Biochemist: What surface does this antibody Fv cover on its target, a LAGLIDADG homing endonuclease domain-containing protein from the Parcubacteria group?

Target: MSAKQWNLAGTKATRLLQIISNKELALFGAALYWAEGSKRDFNFSNTDPAMITVFLKILRKIFNVQNDNIKISIRIYENLNQKACLRFWSKTTGIKLGRNTSINILRGSKYGKLQYGMCRIRVKRGGMLLKEFHAINKRISELI

Starting Fv: VH: EVQLVESGGGLVQPGGSLRLSCAASEFTISDYDMSWVRQAPGKGLEWVSVISTSGDTDYADSVKGRFTISRDSSKNTLYLQMNSLRAEDTAVYYCARELPFVGFDYWGQGTLVTVSS VL: DIQMTQPPSPLFASVGDRVTITCRASQSISIWVAWYQQKPGKAPKLLIYKASSLHSGVPSRFSGSGSETEFTLTISSLQPDDFATYYCQQNNNLFDTFGQGTKVEIK

Folding the sequences together gives this model.
């Protein structure tokens, strides 16, 4: 019963989204930023690598953000391996993380959760991008 | 069994160049972070360079700008191009495989580089 | 930059002795320490990782302990095969750092 419901949901999703347009990606990016982004400066953070991957693809494809303008930092608990976390997020983001990468260390320990901590995305001179996301989200609110 | 076999060491004059090779067997080299670690005669171990699974590279300050790590997945081989060699680069050079959270679980036998005027 | 300091070498010991080798990190590295054994003319061999985990195939007379900045490798009963140089290594950050080594020599 549960497996049948999951298969049906997957079929419906495939039928709904056979191709995704640039407008649809822009809206999805703006919605993600509404949920997870900072209001005052361009700052998007999450522990889910799939969400980080999707958001970066939207920035690169739709908003033409170059890798050189993407700044990655991480936030990890003090018991985590810093090298392993940097390697993981470097692979996830496609951006080299190294000696100059900011690591924010949280005190305490977390067992079995947040194995690689949290990834933070900033964009060099991201003020216009922040305004674009706010404007899209405001416009959605106005239309409904 | 996992094996790492270094080659390409030898005698070279200061300012010269050498390319070291490390042939890997029984594992795919690009699935692991791979490092070069050197040991000067009578001295301790010094990490030199790494290439990560994503292809990112890092270097010890003592070799940055002179050494280049690379790999060739079709030959399952790690390389170290060493340029502008100095006397202090004289050492046995090991290639080593890294496991996350563990360290260097497999090492080659080493290849000797001697930089002498 | 994390510096790893081992006591002055050599350490003289006899077969059957309990041997303790220490390693100090210049800053906290949690448990992210590995220990290696190296014999003359040979490559290093991994003994211990995560401060206290025994690598596969390593004799049970080897053990490790410690956390944060202080780490110890112990050989419970020294065997002839154990006369070698022992290195600690931090692998908490991108730039792996080895201690200078502690040579265990026959008394």
């Amino acid at each position: 019963m549960s497996a049948k419901q999951w298969n049906l949901a997957g079929t419906k999703a495939t039928r709904l989204l056979q191709i995704i347009s640039n407008k649809e990606l822009a809206l999805f990016g703006a919605a993600l930023y509404w949920a997870e982004g900072s209001k005052r400066d361009f700052n998007f953070s999450n522990t889910d690598p799939a969400m980080i991957t999707v958001f970066l693809k939207i920035l690169r494809k739709i908003f033409n953000v170059q890798n050189d303008n993407i700044k990655i930092s991480i936030r990890i608990y003090e018991n985590l391996n810093q090298k392993a976390c940097l390697r993981f997020w470097s692979k996830t983001t496609g951006i080299k993380l190294g000696r100059n990468t900011s690591i924010n260390i949280l005190r305490g320990s977390k067992y079995g959760k947040l194995q690689y901590g949290m990834c933070r995305i900033r964009v060099k001179r991201g003020g216009m991008l922040l305004k674009e996301f706010h404007a899209i989200n405001k416009r959605i609110s106005e239309l409904i | 069994e996992v094996q790492l076999v270094e080659s390409g060491g030898g005698l070279v004059q200061p300012g010269g160049s050498l390319r070291l090779s490390c042939a890997a067997s029984e594992f795919t080299i690009s699935d692991y972070d791979m490092s070069w670690v050197r040991q000067a005669p009578g001295k301790g171990l010094e990490w030199v360079s790494v290439i990560s699974t994503s292809g990112d590279t890092d270097y010890a300050d003592s070799v940055k700008g002179r050494f280049t790590i690379s790999r060739d997945s079709s030959k399952n081989t790690l390389y170290l191009q060493m340029n502008s060699l100095r006397a202090e680069d004289t050492a046995v050079y090991y290639c080593a495989r890294e496991l996350p959270f563990v360290g260097f679980d497999y090492w080659g036998q080493g290849t000797l580089v001697t930089v002498s005027s | 930059d994390i510096q790893m300091t081992q006591p002055p070498s050599p350490l003289f010991a006899s077969v059957g002795d309990r041997v303790t080798i220490t390693c100090r990190a210049s800053q906290s590295i949690s448990i992210w320490v590995a220990w290696y054994q190296q014999k003359p003319g040979k490559a290093p061999k991994l003994l211990i990782y995560k401060a206290s985990s025994l690598h596969s195939g390593v004799p049970s007379r080897f053990s490790g302990s410690g956390s944060e900045t202080e780490f110890t490798l112990t050989i419970s009963s020294l065997q002839p095969d154990d006369f070698a140089t022992y290195y600690c290594q931090q692998n908490n950050n991108l730039f792996d750092t080895f201690g200078q080594g502690t040579k265990v020599e026959i008394k």

Structural biologist: A helix and its flanking loops, rich in basic residues: Lys83, Arg87, Lys91, Lys96 and Arg99. Antibody residues carry H: or L: for heavy or light chain, numbered sequentially along each; target residues have no prefix. All structures and effects on binding here are computational predictions, not measurements.

Biochemist: The first trial combines H:D58W, L:W32Y and L:N92Y. What happens?

Structural biologist: Predicted binding is improved. In CDR-H2, H:Trp58 trades salt bridges with Arg87 and Lys96 for packing against them and Ser90, and hydrogen-bonds to the Leu97 backbone. L:Tyr92 keeps the backbone bonds to Gln82 and Lys83, while L:Tyr32 loses contact with Leu80. No single replacement can be credited; together they become the parent sequence.

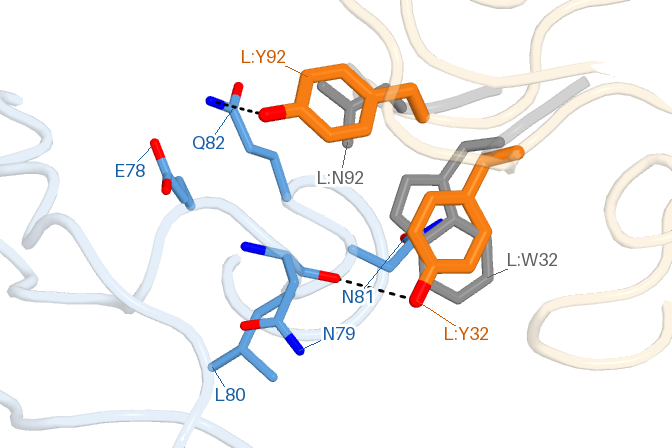
L:N92Y and L:W32Y beside Glu78 to Gln82, with old side chains gray, new ones orange and target residues blue. The close-ups each come from a single predicted structure, whose polar contacts are dashed; a bond that most other predictions lack is treated as absent in the text.

Biochemist: What about H:V50T, H:T53W and H:F101L?

Structural biologist: These are predicted to be strongly deleterious. H:Phe101 lies against Asn81 and Ala84 in the parent, while the other two graze Arg87 and Lys91. The variant cannot be placed reliably, so contacts offer no explanation.

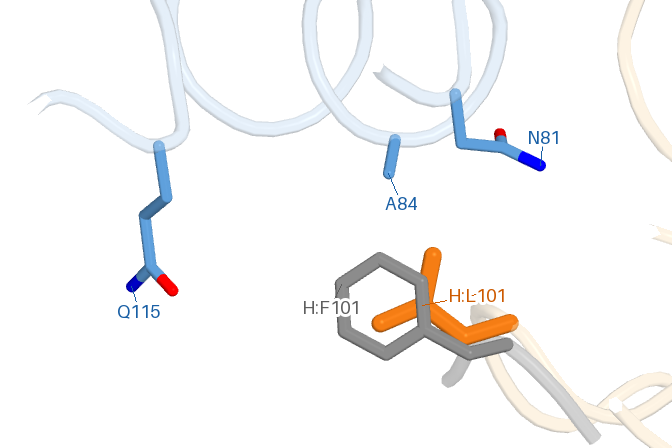
H:F101L with Asn81, Ala84 and Gln115.

Biochemist: And H:D56F with L:Y32W?

Structural biologist: The modelled interface improves. H:Asp56 packs only on Lys96, whereas the phenylalanine ring also covers Ser90, Gly94 and Ile95, plausibly burying more surface. The restored L:Trp32, like tyrosine, touches Asn81 and bonds to the Asn79 backbone. Both replacements enter the parent sequence.

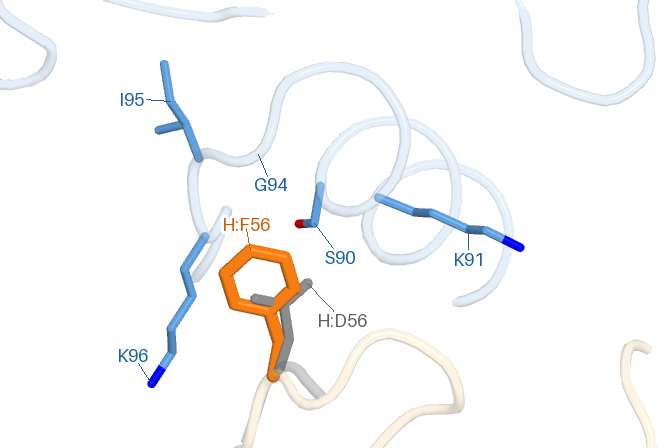
H:D56F with Ser90, Gly94, Ile95 and Lys96.

Biochemist: Suppose H:F56D is paired with L:N91D.

Structural biologist: Predicted binding is unchanged, and the parent stays. Position H:56 retreats to Lys96 alone, while L:Asp91 in CDR-L3 adds a salt bridge to Lys83. These may cancel, or the phenylalanine may matter less than its contacts suggest.

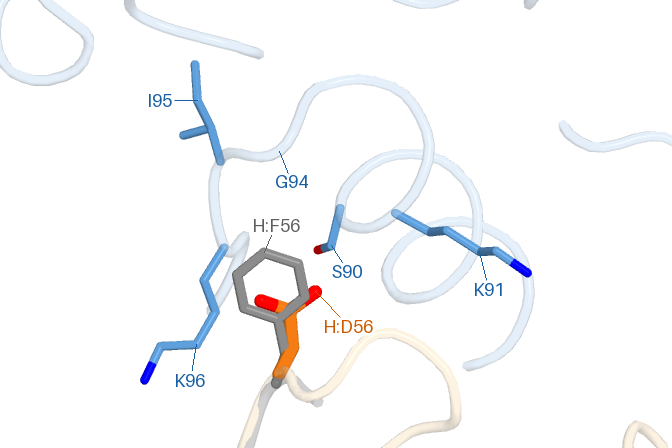
H:F56D with Ser90, Gly94, Ile95 and Lys96.

Biochemist: How do L:N91V, L:Y92F and L:N93G fare?

Structural biologist: They are predicted to be neutral and are not kept. L:Phe92 loses tyrosine's hydrogen bond to Gln82, and L:93 has little contact either way. The backbone bonds from L:91 and L:92 to Asn81, Gln82 and Lys83 persist, suggesting this loop relies on its main chain.

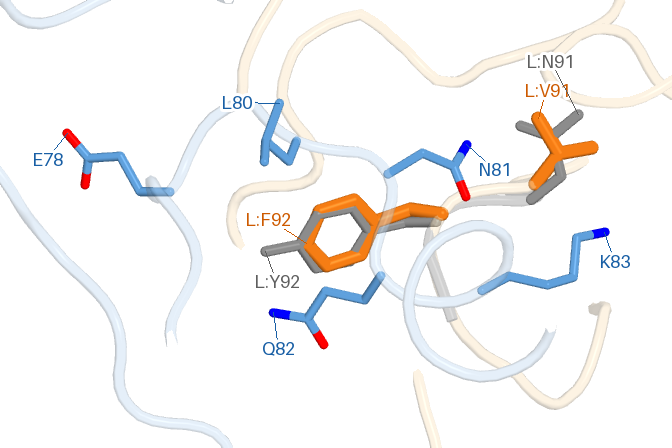
L:Y92F and L:N91V with Asn81, Gln82 and Lys83.

Biochemist: What of H:D33E with L:I31G?

Structural biologist: No change in affinity is expected, so the parent stands. The longer acid in CDR-H1 preserves the salt bridge to Arg87, and neither residue at L:31 touches the target consistently.

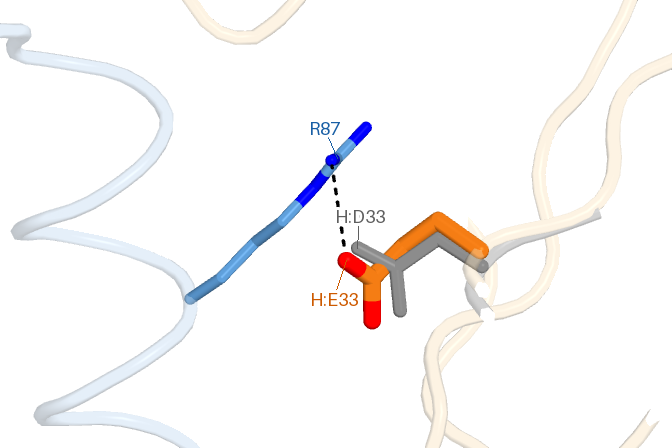
H:D33E with Arg87.

Biochemist: Now take H:V50P, L:L94F and L:F95L.

Structural biologist: That variant is predicted to bind far more weakly. H:Pro50 loses valine's contact with Arg87, L:Phe94 exchanges Lys83 for Arg99, and L:Leu95 stays against Arg99. H:Trp58 also loses its bond to Leu97. Proline may distort the strand supporting CDR-H2, though the larger L:94 could also be responsible.

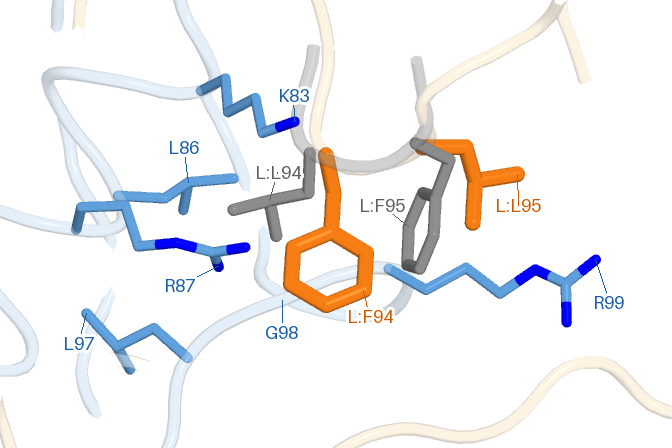
L:L94F and L:F95L with Lys83, Leu86, Gly98 and Arg99.

Biochemist: What follows from H:W58D and H:F101P?

Structural biologist: The modelled interface deteriorates sharply. The antibody shifts, and H:Asp58 pairs with Arg99, abandoning tryptophan's contacts with Arg87, Lys96 and Leu97. H:Pro101 keeps Asn81 and Ala84 but loses Tyr116. The new salt bridge apparently cannot offset the lost packing.

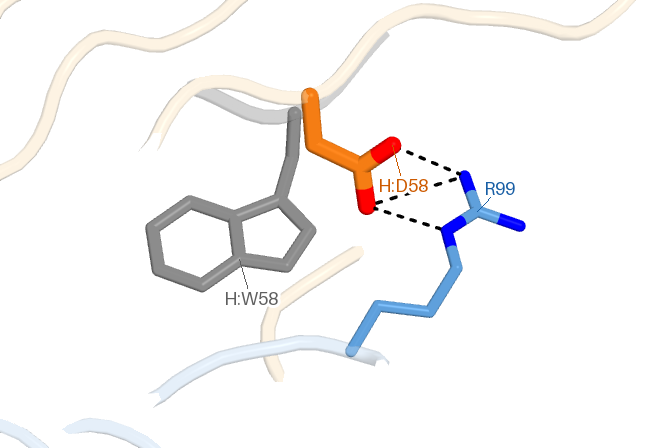
H:W58D with Arg99, the old binder overlaid on the new pose.

Biochemist: And the basic pair H:T53K and L:N91R?

Structural biologist: Predicted binding is about the same, and neither is adopted. H:Lys53 loses threonine's faint contact with Lys91. L:Arg91 keeps the backbone bond to Asn81 and lies against Lys83, where packing may offset charge repulsion.

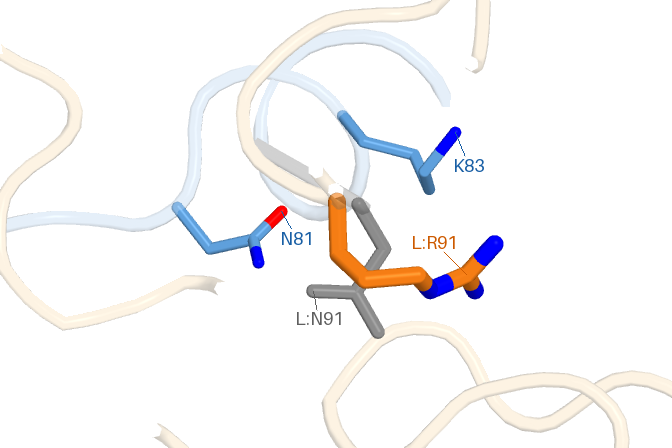
L:N91R with Asn81 and Lys83.

Biochemist: What does the trial of H:E98W and L:N91L show?

Structural biologist: It is expected to reduce affinity. In CDR-H3, H:Glu98 forms salt bridges with Lys83 and Arg87; tryptophan merely rests on Lys83. L:Leu91 retains the backbone bond at a so far tolerant position, making the lost acid the likelier cause.

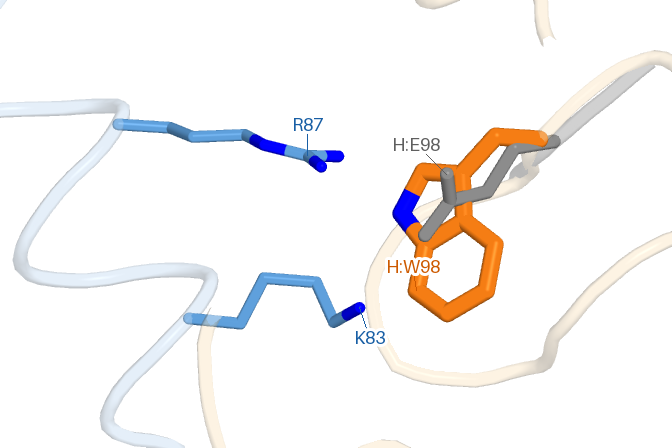
H:E98W with Lys83 and Arg87.

Biochemist: How about H:D33E, H:W58D and L:N91D together?

Structural biologist: Predicted binding is greatly reduced. H:Glu33 and L:Asp91 pair with Arg87 and Lys83, but H:Asp58 only brushes Gly98 and Arg99, and H:Glu98 loses Arg87. The replacements at H:33 and L:91 each appear in neutral trials, which points to the missing tryptophan.

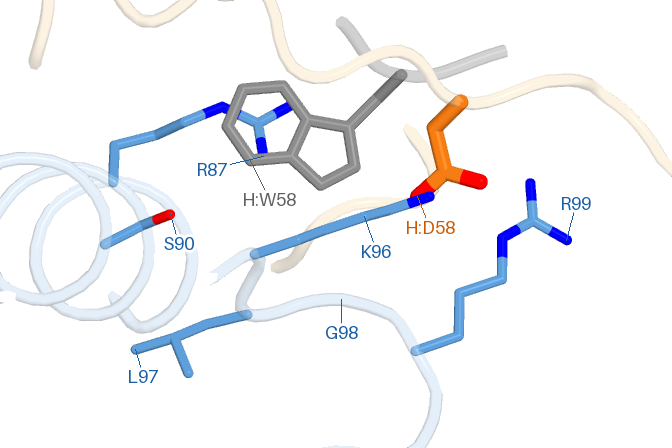
H:W58D with Arg87, Ser90 and Lys96 to Arg99.

Biochemist: Consider H:V50I, H:F101E and L:N91Y.

Structural biologist: These are predicted to be neutral, leaving the parent in place. H:Ile50 still packs on Arg87, and L:Tyr91 keeps the backbone bond. H:Glu101 gives up most of the ring's contact with Asn81, Ala84 and Tyr116, so an aromatic there seems dispensable.

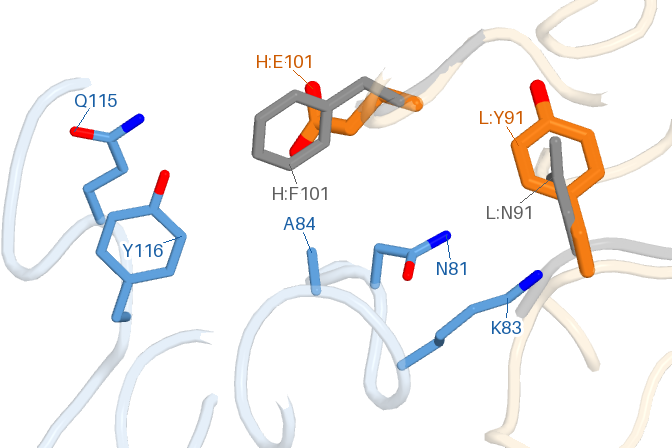
H:F101E and L:N91Y with Asn81, Lys83, Ala84 and Tyr116.

Biochemist: What about H:S54G, L:N93D and L:F95Y?

Structural biologist: The modelled interface is no better or worse, and the parent remains. H:Gly54 loses most of serine's contact with Lys91, but H:Thr53 gains a hydrogen bond there. L:Asp93 only skims Lys83, and L:Tyr95 rests on Arg99 as phenylalanine does.

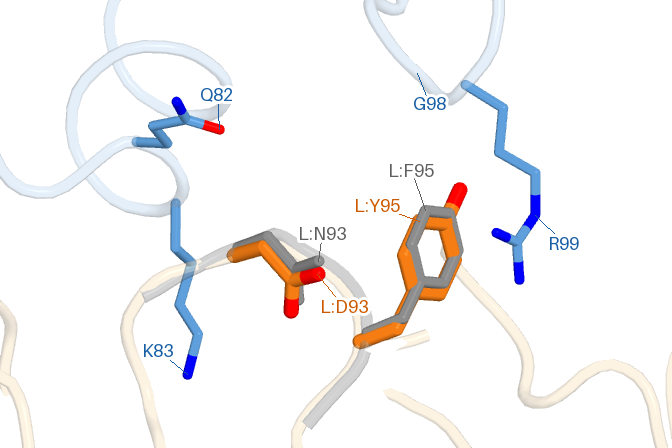
L:F95Y and L:N93D with Gln82, Lys83 and Arg99.

Biochemist: And H:F101Y with L:F95I?

Structural biologist: Predicted binding is unchanged, so neither is retained. H:Tyr101 holds Asn81 and Ala84 but loses Tyr116, and L:Ile95 largely withdraws from Arg99. Both lost contacts appear peripheral.

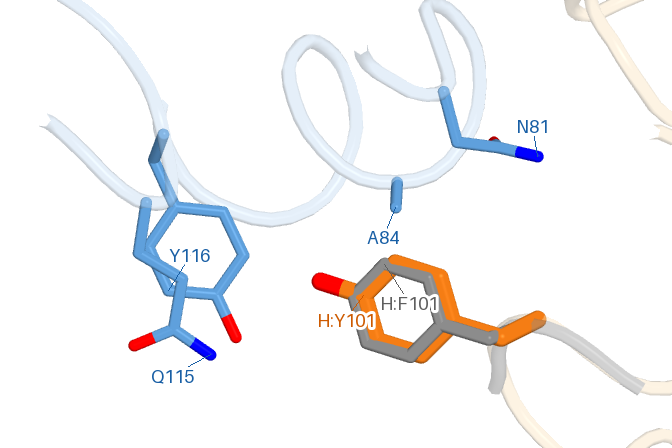
H:F101Y with Asn81, Ala84 and Tyr116.

Biochemist: What happens with H:D33G, H:T57N and L:Y92K?

Structural biologist: The variant is predicted to bind more weakly. H:Gly33 forfeits the salt bridge and packing with Arg87. H:Asn57 keeps the backbone bond to Lys96, and L:Lys92 keeps its backbone bonds while swapping a hydrogen bond to Gln82 for one to the Glu78 backbone. Losing the acid is a plausible cause, though it is not isolated.

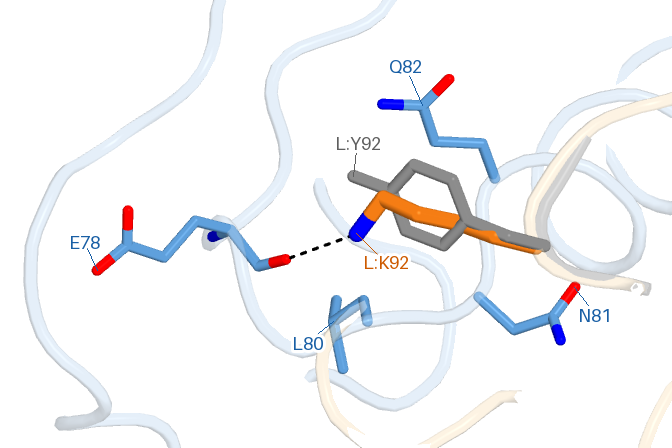
L:Y92K with Glu78, Asn81 and Gln82.

Biochemist: Which design is best overall?

Structural biologist: The one from the third trial, carrying H:D56F, H:D58W and L:N92Y. It is predicted to bind more tightly than the start, with a confidently modelled interface.

Final Fv: VH: EVQLVESGGGLVQPGGSLRLSCAASEFTISDYDMSWVRQAPGKGLEWVSVISTSGFTWYADSVKGRFTISRDSSKNTLYLQMNSLRAEDTAVYYCARELPFVGFDYWGQGTLVTVSS VL: DIQMTQPPSPLFASVGDRVTITCRASQSISIWVAWYQQKPGKAPKLLIYKASSLHSGVPSRFSGSGSETEFTLTISSLQPDDFATYYCQQNYNLFDTFGQGTKVEIK

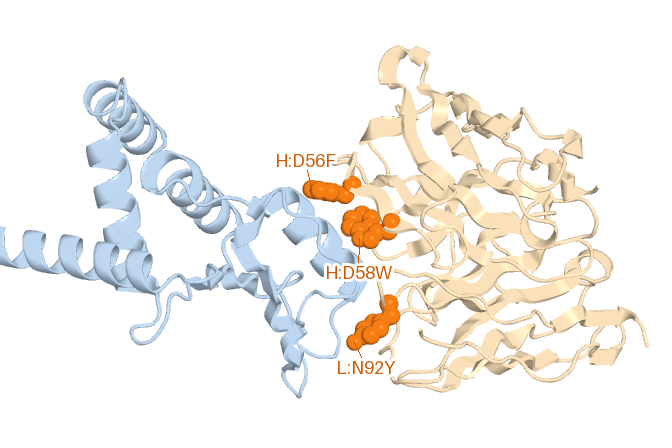
The final complex, target pale blue and binder pale orange, with side chains that differ from the start as orange spheres.

Biochemist: So what does this target want from a binder?

Structural biologist: The predictions favor acids at H:33 and H:98, facing Arg87 and Lys83, and tryptophan at H:58, lying against Arg87 and Lys96. Phenylalanine fits at H:56, though its own contribution is uncertain. CDR-L3 should preserve its backbone bonds to Asn81, Gln82 and Lys83, with an aromatic at L:92 and wide latitude at L:91. Valine or isoleucine at H:50 and leucine at L:94 are the safer choices. Since these inferences come from combined replacements, the cautions are provisional: avoid removing the acids at H:33 and H:98, putting proline at H:50 or H:101, or trading H:Trp58 for aspartate simply because the surface is basic.